The target is a bacterial isochorismatase-like domain-containing protein.

Target sequence: MNTTANADRVDTSRAALIVYDACRRALTPADPARRAGMRPVLDAWVALIGACRARAMPVIYTTPVSRADGADIVLLPTDLSAETGVPSLTNCVEGTPDAGFPDEIAPRPQDYVFLKRRPSAFYGTGVAELLRLLRRNAVVIGGGATNRGVETSVREAFSMDLDTVVVRECCWGGDAAAHAYSLDKSAWDEDRRADRPSGRARGRPRRAHLTSRRRAGLRPPCPPRAIAAAAPTA

Starting minibinder sequence: MRRARYVIEVEVRLPGGSVVSLIDTEDLPADADGTFTATVIVAEDDDYETYAIITFDPDDNYLDQRTLRRPRRRR

A model of the two together, with the target as the first chain:
């Protein structure tokens, strides 16, 4: 059951962040114009990852990889690949810098990293199992392409009864119409809340004094490392 | 010792103006008059703009809100 009272509200005790395919190839391409165009997405990711981590939400990265010898690439024909002669899915070569993450959003030791070989964040990975182990029934996700891997992952998450929030500013890719359709017409459309009057939600008397302070709060470096997909083998 | 329930809501304001609200609920010891102290842990190496901490009594009556700003960053 979805317990979120507000479309953009996320219960940090029940949610995890999925940083979908925000790799160097995608967010920091070599071409200067493309790189400049991705700057706002990278800025949004810096803000979102930092906030989620500060609230002790699990942070889960995916990055799209294939073997250097190409043995695991997708060769399935599609209308587009038949028309263009270009494979429909092109991943980074595993182990190369392109498959890594921009320094500004680099995974920390407590974060989780999954290599994925297909568009879904869940198919062939251990992400769903990790969410169950961490007792997470909600996900916050962004990434690209919006209308392909992100949409596929969101629809799959819905099928797994995961409460899902898509962060539009952290998404990219696809043509503009496809991008907008995925974000506006899916069962997971995020409701924008650019302005929230802090005083209006609280027309009630108060009796408490609240003190807050900053601290360099690090959870102990415990456990989890990057986790590759672990499909049961025959 | 009395305990108070409160909700911490962190309003993550993204560069394009969207807000994502992260919430959690904690129980804390409170004084006889219901006063309590909460500590919000904010990672110093993360870049975000605003936190709002909103507190409620056990009957869900609003008590207080405080807004924390992102620390200034050197250029």
């Amino acid at each position: 059951m979805n317990t979120t009272a507000n479309a953009d509200r996320v219960d940090t005790s029940r949610a995890a962040l999925i940083v979908y395919d925000a790799c160097r190839r995608a967010l920091t391409p070599a071409d200067p114009a493309r790189r400049a165009g991705m700057r706002p997405v990278l800025d949004a990711w810096v803000a979102l990852i930092g906030a989620c981590r500060a609230r002790a939400m699990p942070v889960i990265y995916t990055t799209p990889v294939s073997r250097a010898d190409g043995a695991d690439i997708v060769l399935l024909p599609t209308d587009l690949s038949a028309e263009t002669g270009v494979p429909s899915l092109t991943n980074c070569v595993e182990g190369t810098p392109d498959a890594g993450f921009p320094d500004e959003i680099a995974p920390r030791p407590q974060d989780y990293v999954f290599l994925k070989r297909r568009p879904s964040a869940f198919y062939g990975t251990g992400v769903a199992e990790l969410l169950r182990l961490l007792r997470r029934n909600a996900v916050v996700i962004g990434g690209g392409a919006t209308n392909r891997g992100v949409e596929t992952s969101v629809r799959e998450a819905f099928s797994m009864d995961l409460d899902t929030v898509v962060v539009r500013e952290c998404c990219w890719g696809g043509d503009a119409a496809a991008h907008a359709y995925s974000l506006d017409k899916s069962a997971w459309d995020e409701d924008r809340r650019a302005d929230r009057p802090s005083g209006r939600a609280r027309g009630r008397p108060r009796r408490a004094h609240l003190t807050s302070r900053r601290r360099a709060g690090l959870r102990p470096p415990c456990p989890p490392r990057a986790i590759a997909a672990a499909a049961p083998t025959a | 010792m009395r305990r108070a329930r409160y909700v911490i809501e962190v309003e993550v304001r993204l560069p394009g103006g969207s807000v994502v609200s992260l919430i959690d609920t904690e129980d804390l010891p409170a004084d006889a008059d219901g006063t309590f102290t909460a500590t919000v842990i904010v990672a110093e190496d993360d870049d975000y703009e605003t936190y709002a901490i909103i507190t409620f009594d056990p009957d869900d009556n609003y008590l207080d809100q405080r807004t924390l700003r992102r620390p200034r960053r050197r250029r």

Every structure here, and every gain, loss or tie, is computed rather than measured.

Design 1 makes the change R13Y in the binder's first strand, where the arginine has no steady target contact. Its predicted affinity trails that of the starting sequence, which remains the working design. No reliable pose emerges, and the contacts do not explain the loss.

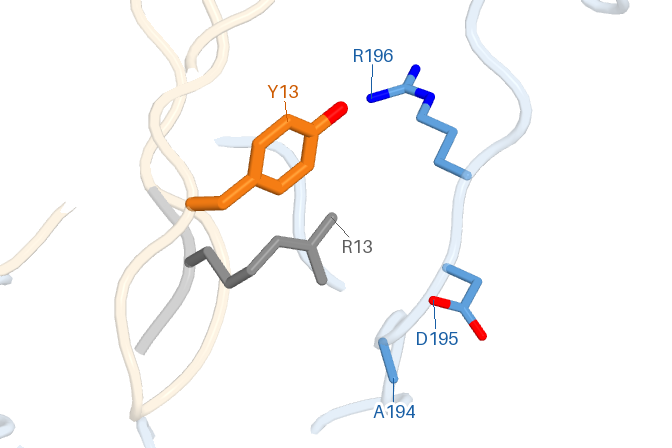
R13Y overlaid on the earlier pose near target A194, D195 and R196, with the old side chain gray, the new one orange and target residues blue. The close-ups each come from a single predicted structure, whose polar contacts are dashed; only those that persist from model to model count as bonds in the text.

Design 2 tries V40W in strand 3, where the valine grazes target R55, S212 and R213. With tryptophan in place, the binder is expected to bind worse. It cannot be placed with confidence, perhaps because the large ring does not fit the valine's space.

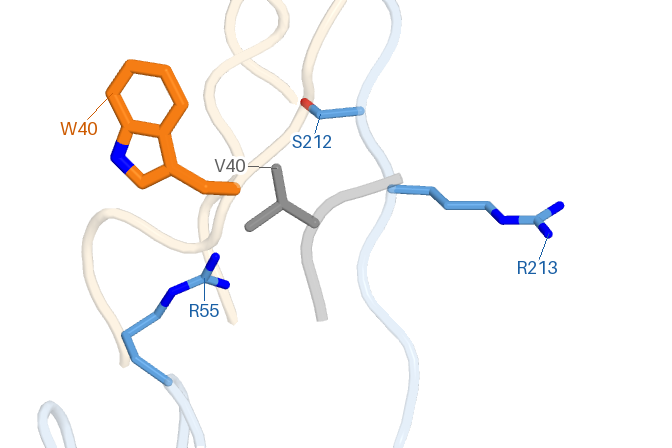
V40W on the earlier pose, beside target R55, S212 and R213.

Design 3 introduces F56Y in strand 4, at a phenylalanine with no lasting target contact. The change improves predicted binding and joins the working design. Y56 only brushes target R200, but the pose shifts, and binder E44 and D60 gain salt bridges to target R108 and R200, respectively. The benefit may come more from those charge pairs than from the added hydroxyl directly.

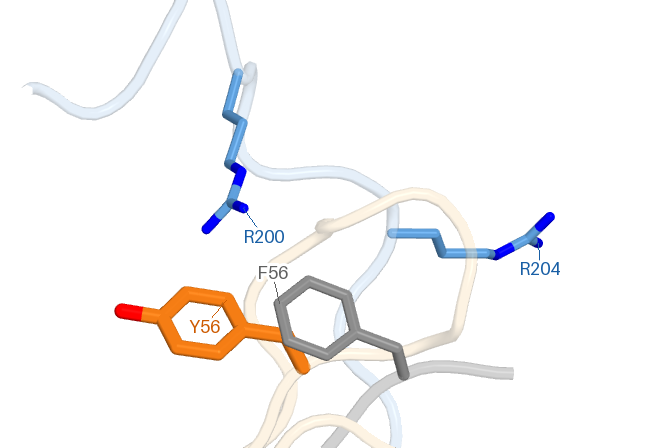
F56Y with target R200 and R204.

Design 4 pairs I8M in strand 1 with L22M in strand 2. I8 lightly touches target R55, while L22 nestles among target V10, T12, A51, C52 and R55. Modelled affinity falls far below that of the working design, and no dependable pose remains. The largely nonpolar pocket may prefer branched leucine to longer, more flexible methionine, though neither change is tested alone.

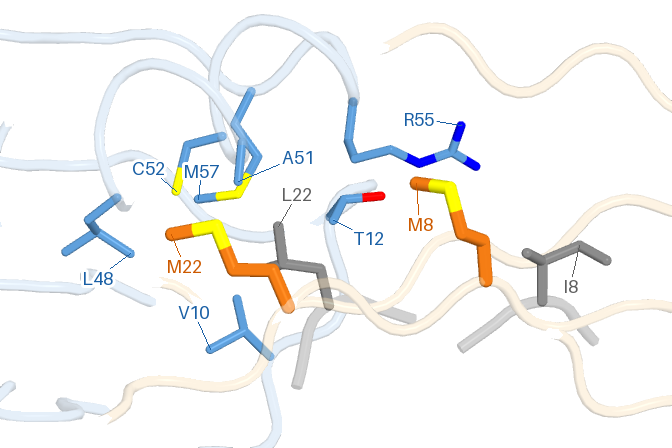
L22M and I8M on the earlier pose, with target V10, T12, A51, C52 and R55.

Design 5 tests V40S, at a valine whose backbone now hydrogen-bonds to that of target T211. With serine here, the binder is predicted to bind far worse, and its placement is uncertain. Serine could make the same backbone bond, so the side chain probably matters. Since tryptophan also loses, valine's modest bulk and preference for strands may be what holds this segment in shape.

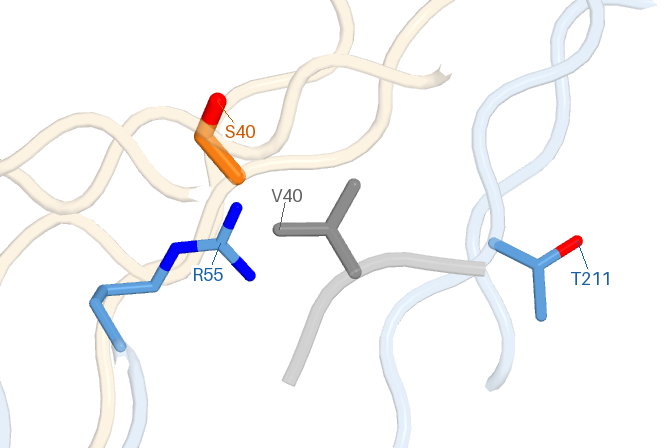
V40S on the earlier pose, near target R55 and T211.

Design 6 combines V19I and S21D in strand 2. V19 has no steady partner, whereas S21 rests against target R9 and pairs its backbone with target V10. Together the changes impair computed binding. Neither new residue holds a target contact, and the shifted pose loses the salt bridges to target R108 and R200. Aspartate, a poor strand former, may loosen the backbone pairing despite the nearby arginine, but its effect cannot be separated from V19I.

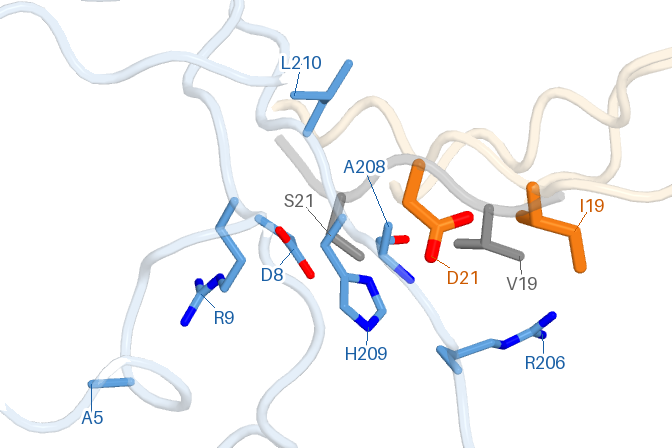
S21D and V19I with target residues including D8, R9 and L210.

Design 7 places G34D in a loop, where the glycine skims target R206 and R207. Predicted affinity trails the working design's by a wide margin, and no convincing pose is found. An acid beside arginines looks attractive, but the loop may need a backbone shape that glycine adopts more easily.

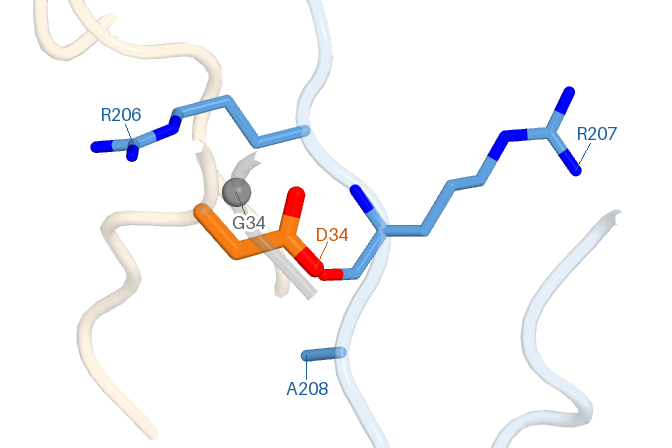
G34D on the earlier pose, beside target R206, R207 and A208.

Design 8 makes I23T in strand 2. The isoleucine lies against target R9 and D11, and its backbone pairs with target V10 and T12. With threonine in place, the binder is modelled to bind worse. T23 keeps the pairing and adds a hydrogen bond to the backbone of target V10, but no longer touches D11. The pose shifts, breaking links from binder G16, D24 and E44 to target E169, T12 and R108. The new polar bond apparently does not repay the lost packing.

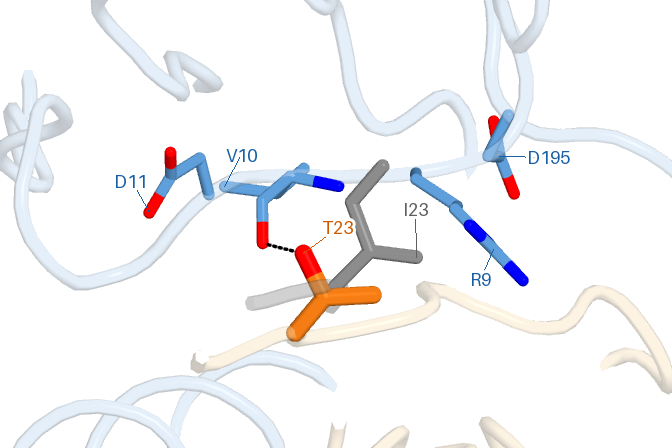
I23T with target R9, V10, D11 and D195.

Design 9 combines I23T with E44A in strand 3. I23 has the contacts just described, and E44 forms salt bridges with target R53, R108 and R215. The pair severely impairs predicted binding and leaves no trustworthy pose. The loss exceeds that of I23T alone, suggesting a further cost for removing an acid from this cluster of arginines.

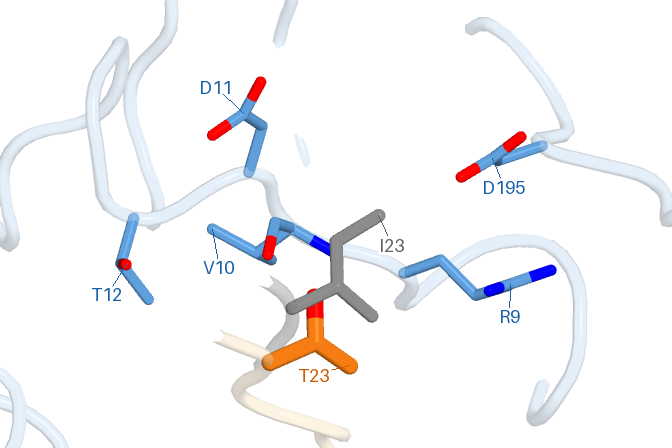
I23T on the earlier pose, with target R9, V10, D11 and T12.

Design 10 tries A38V in strand 3, where the alanine's backbone pairs with target H209 and T211. Computed affinity trails that of the working design. The complex is too uncertain to read, although a branched side chain might crowd the closely paired strands.

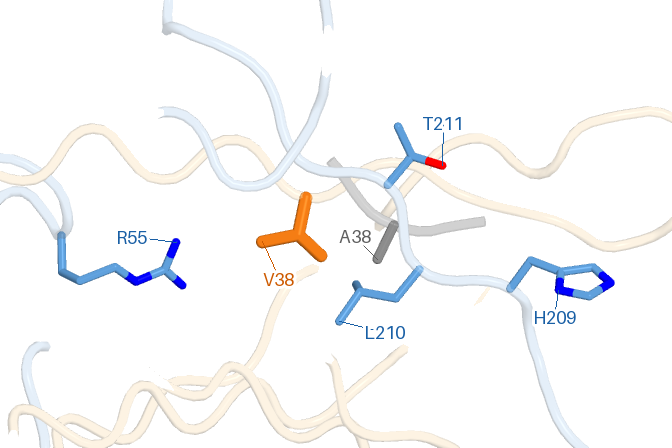
A38V on the earlier pose, near target R55, H209, L210 and T211.

Design 11 brings together Y6F in strand 1 and N61D in strand 5, where neither old residue steadily touches the target. With both in place, the binder is predicted to bind far better, and both enter the working design. The pose is different: F6 sits against target P224, and D61 just reaches target R215. A nonpolar ring suits proline and an acid suits arginine, but the gain may reflect the whole rearrangement, and neither change can take sole credit.

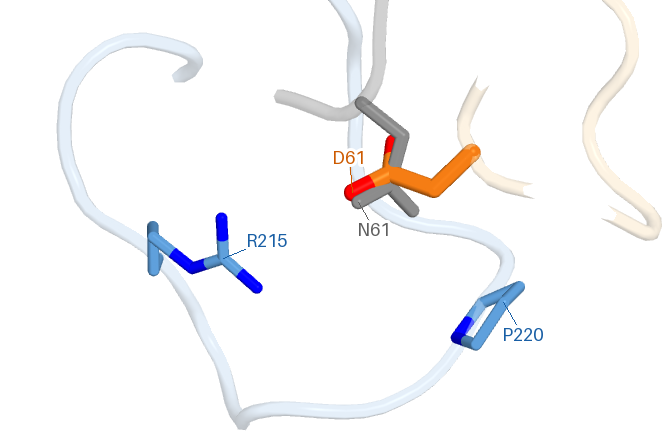
N61D near target R215 and P220, with the old binder laid onto the new pose.

Design 12 introduces I41P in strand 3, where the isoleucine contacts target A54 and hydrogen-bonds through its backbone to target R55. The change improves modelled binding and is carried forward. P41 keeps both contacts, while a shift in pose removes others, including the bond from binder G16 to target E169. The contacts do not explain the gain; proline may steady a useful backbone shape.

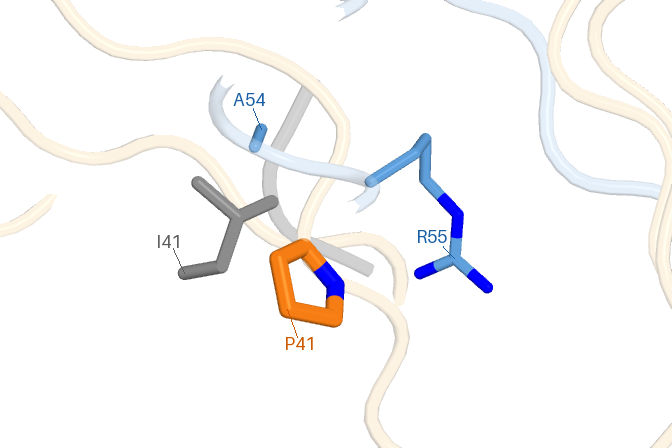
I41P with target A54 and R55.

Design 13 tests P41F with V42I, at residues that touch target A54 and R55, and target A228, respectively. Predicted affinity roughly equals that of the working design, which stays unchanged. Both new residues keep those contacts. Binder E44 gains a salt bridge to target R53, while binder D45 and D46 lose their links to target R108, possibly an even trade. Alongside V42I, at least, proline is not essential.

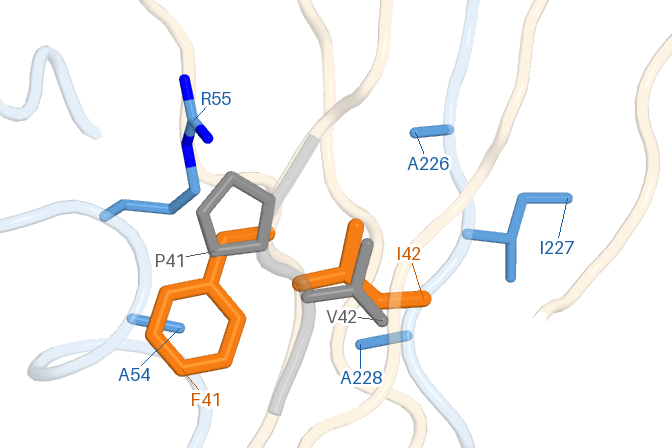
V42I and P41F with target A54, R55 and A226 to A228.

Design 14 couples E11P in strand 1 with P15V in the following loop. E11 leans on target I227 and pairs its backbone with target A228, while P15 touches target A44. With these changes, the binder is expected to bind far worse, and it has no well-defined pose. Proline lacks the amide hydrogen used in strand pairing, making E11P a plausible cause, though P15V could also loosen the loop.

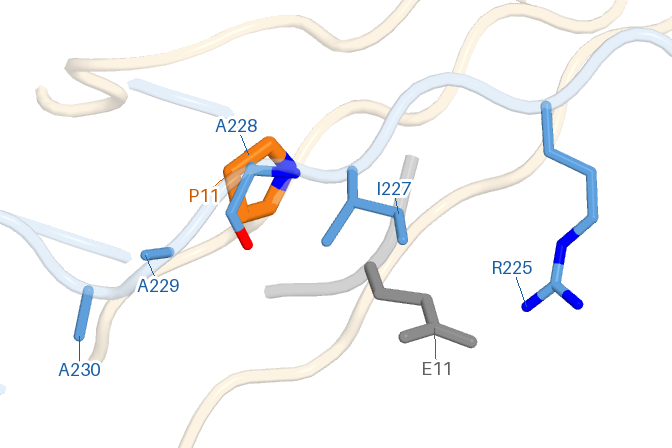
E11P on the earlier pose, beside target R225 and I227 to A230.

Design 15 makes V19F in strand 2. The valine now contacts target A7, and its backbone pairs with target D8. The change sharply impairs predicted binding. The binder adopts a different pose, with F19 against target L210, so the ring may be too bulky for the site beside target A7.

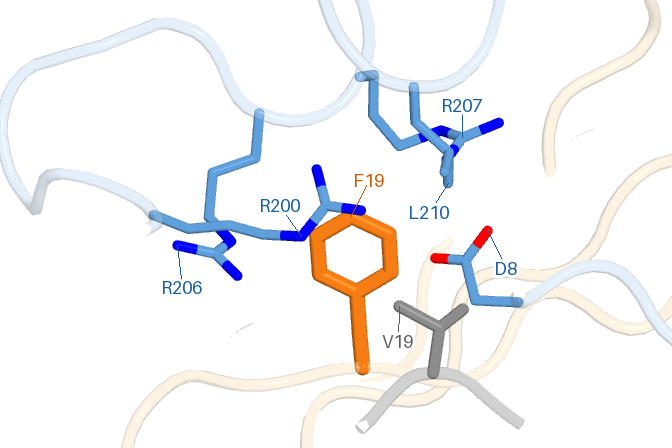
V19F with target D8, R200, R206, R207 and L210, the old binder laid onto the new pose.

Design 16 puts R72Y in the binder's tail, where the arginine sits near the like charge of target R108. Computed affinity falls far short of the working design's. Y72 finds no steady partner, and the pose is different. Removing a repulsion might have been expected to help, and the local contacts do not explain the loss.

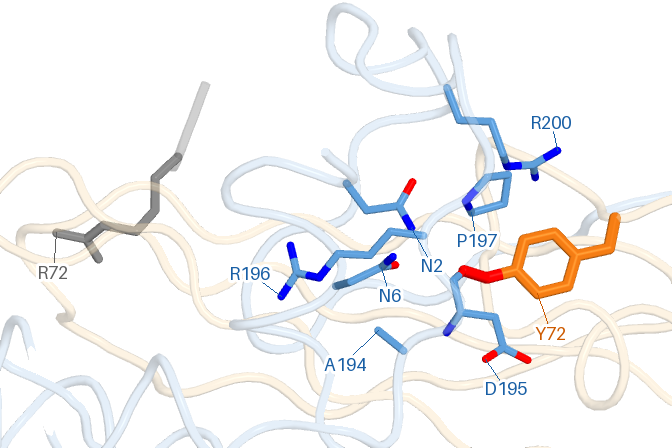
R72Y with target residues including N2, N6, R196 and R200, the old binder laid onto the new pose.

The best overall is design 12, which carries Y6F, I41P, F56Y and N61D. It has a confidently modelled interface and is predicted to bind far better than the start.

Final sequence: MRRARFVIEVEVRLPGGSVVSLIDTEDLPADADGTFTATVPVAEDDDYETYAIITYDPDDDYLDQRTLRRPRRRR

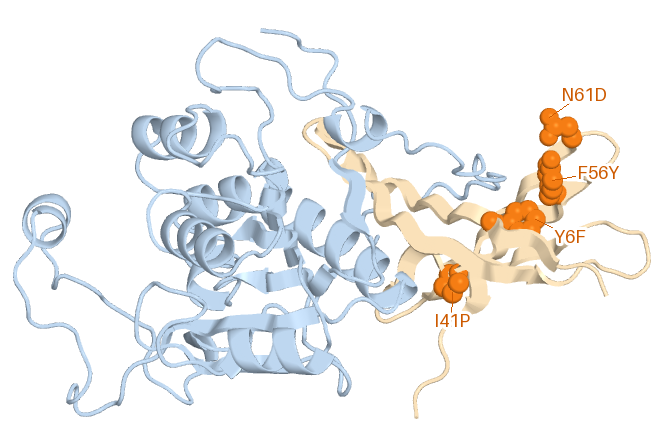
The final complex, with the target pale blue, the binder pale orange and side chains that differ from the start as orange spheres.

The predictions favor a binder that pairs its strands with both ends of the target chain. Binder V19, S21 and I23 make backbone bonds to target D8, V10 and T12, while binder E9 and E11 do so with target A226 and A228. Nonpolar side chains support this pairing: a compact valine at 19, isoleucine at 23, and leucine at 22 in the pocket around target A51 and C52. Binder F6 covers target P224 and is favored together with D61. Proline is preferred to isoleucine at 41, beside target A54, and tyrosine to phenylalanine at 56, although Y56 has no steady contact in the final pose.

Around this core, the models favor acids facing the target's arginines: binder E9 with R9 and R225, binder D24 and E26 with R55, and binder D46 with R108. Charge alone is a poor guide, however, as G34D and R72Y both lower predicted affinity sharply. The predictions also argue against an aromatic ring at binder position 13 or 19, threonine at 23 and, judging from the earlier poses, the replacements tried at A38 and V40. With less certainty, because these changes came in pairs, they disfavor proline at 11, aspartate at 21, methionine at 22 and losing the acid at 44.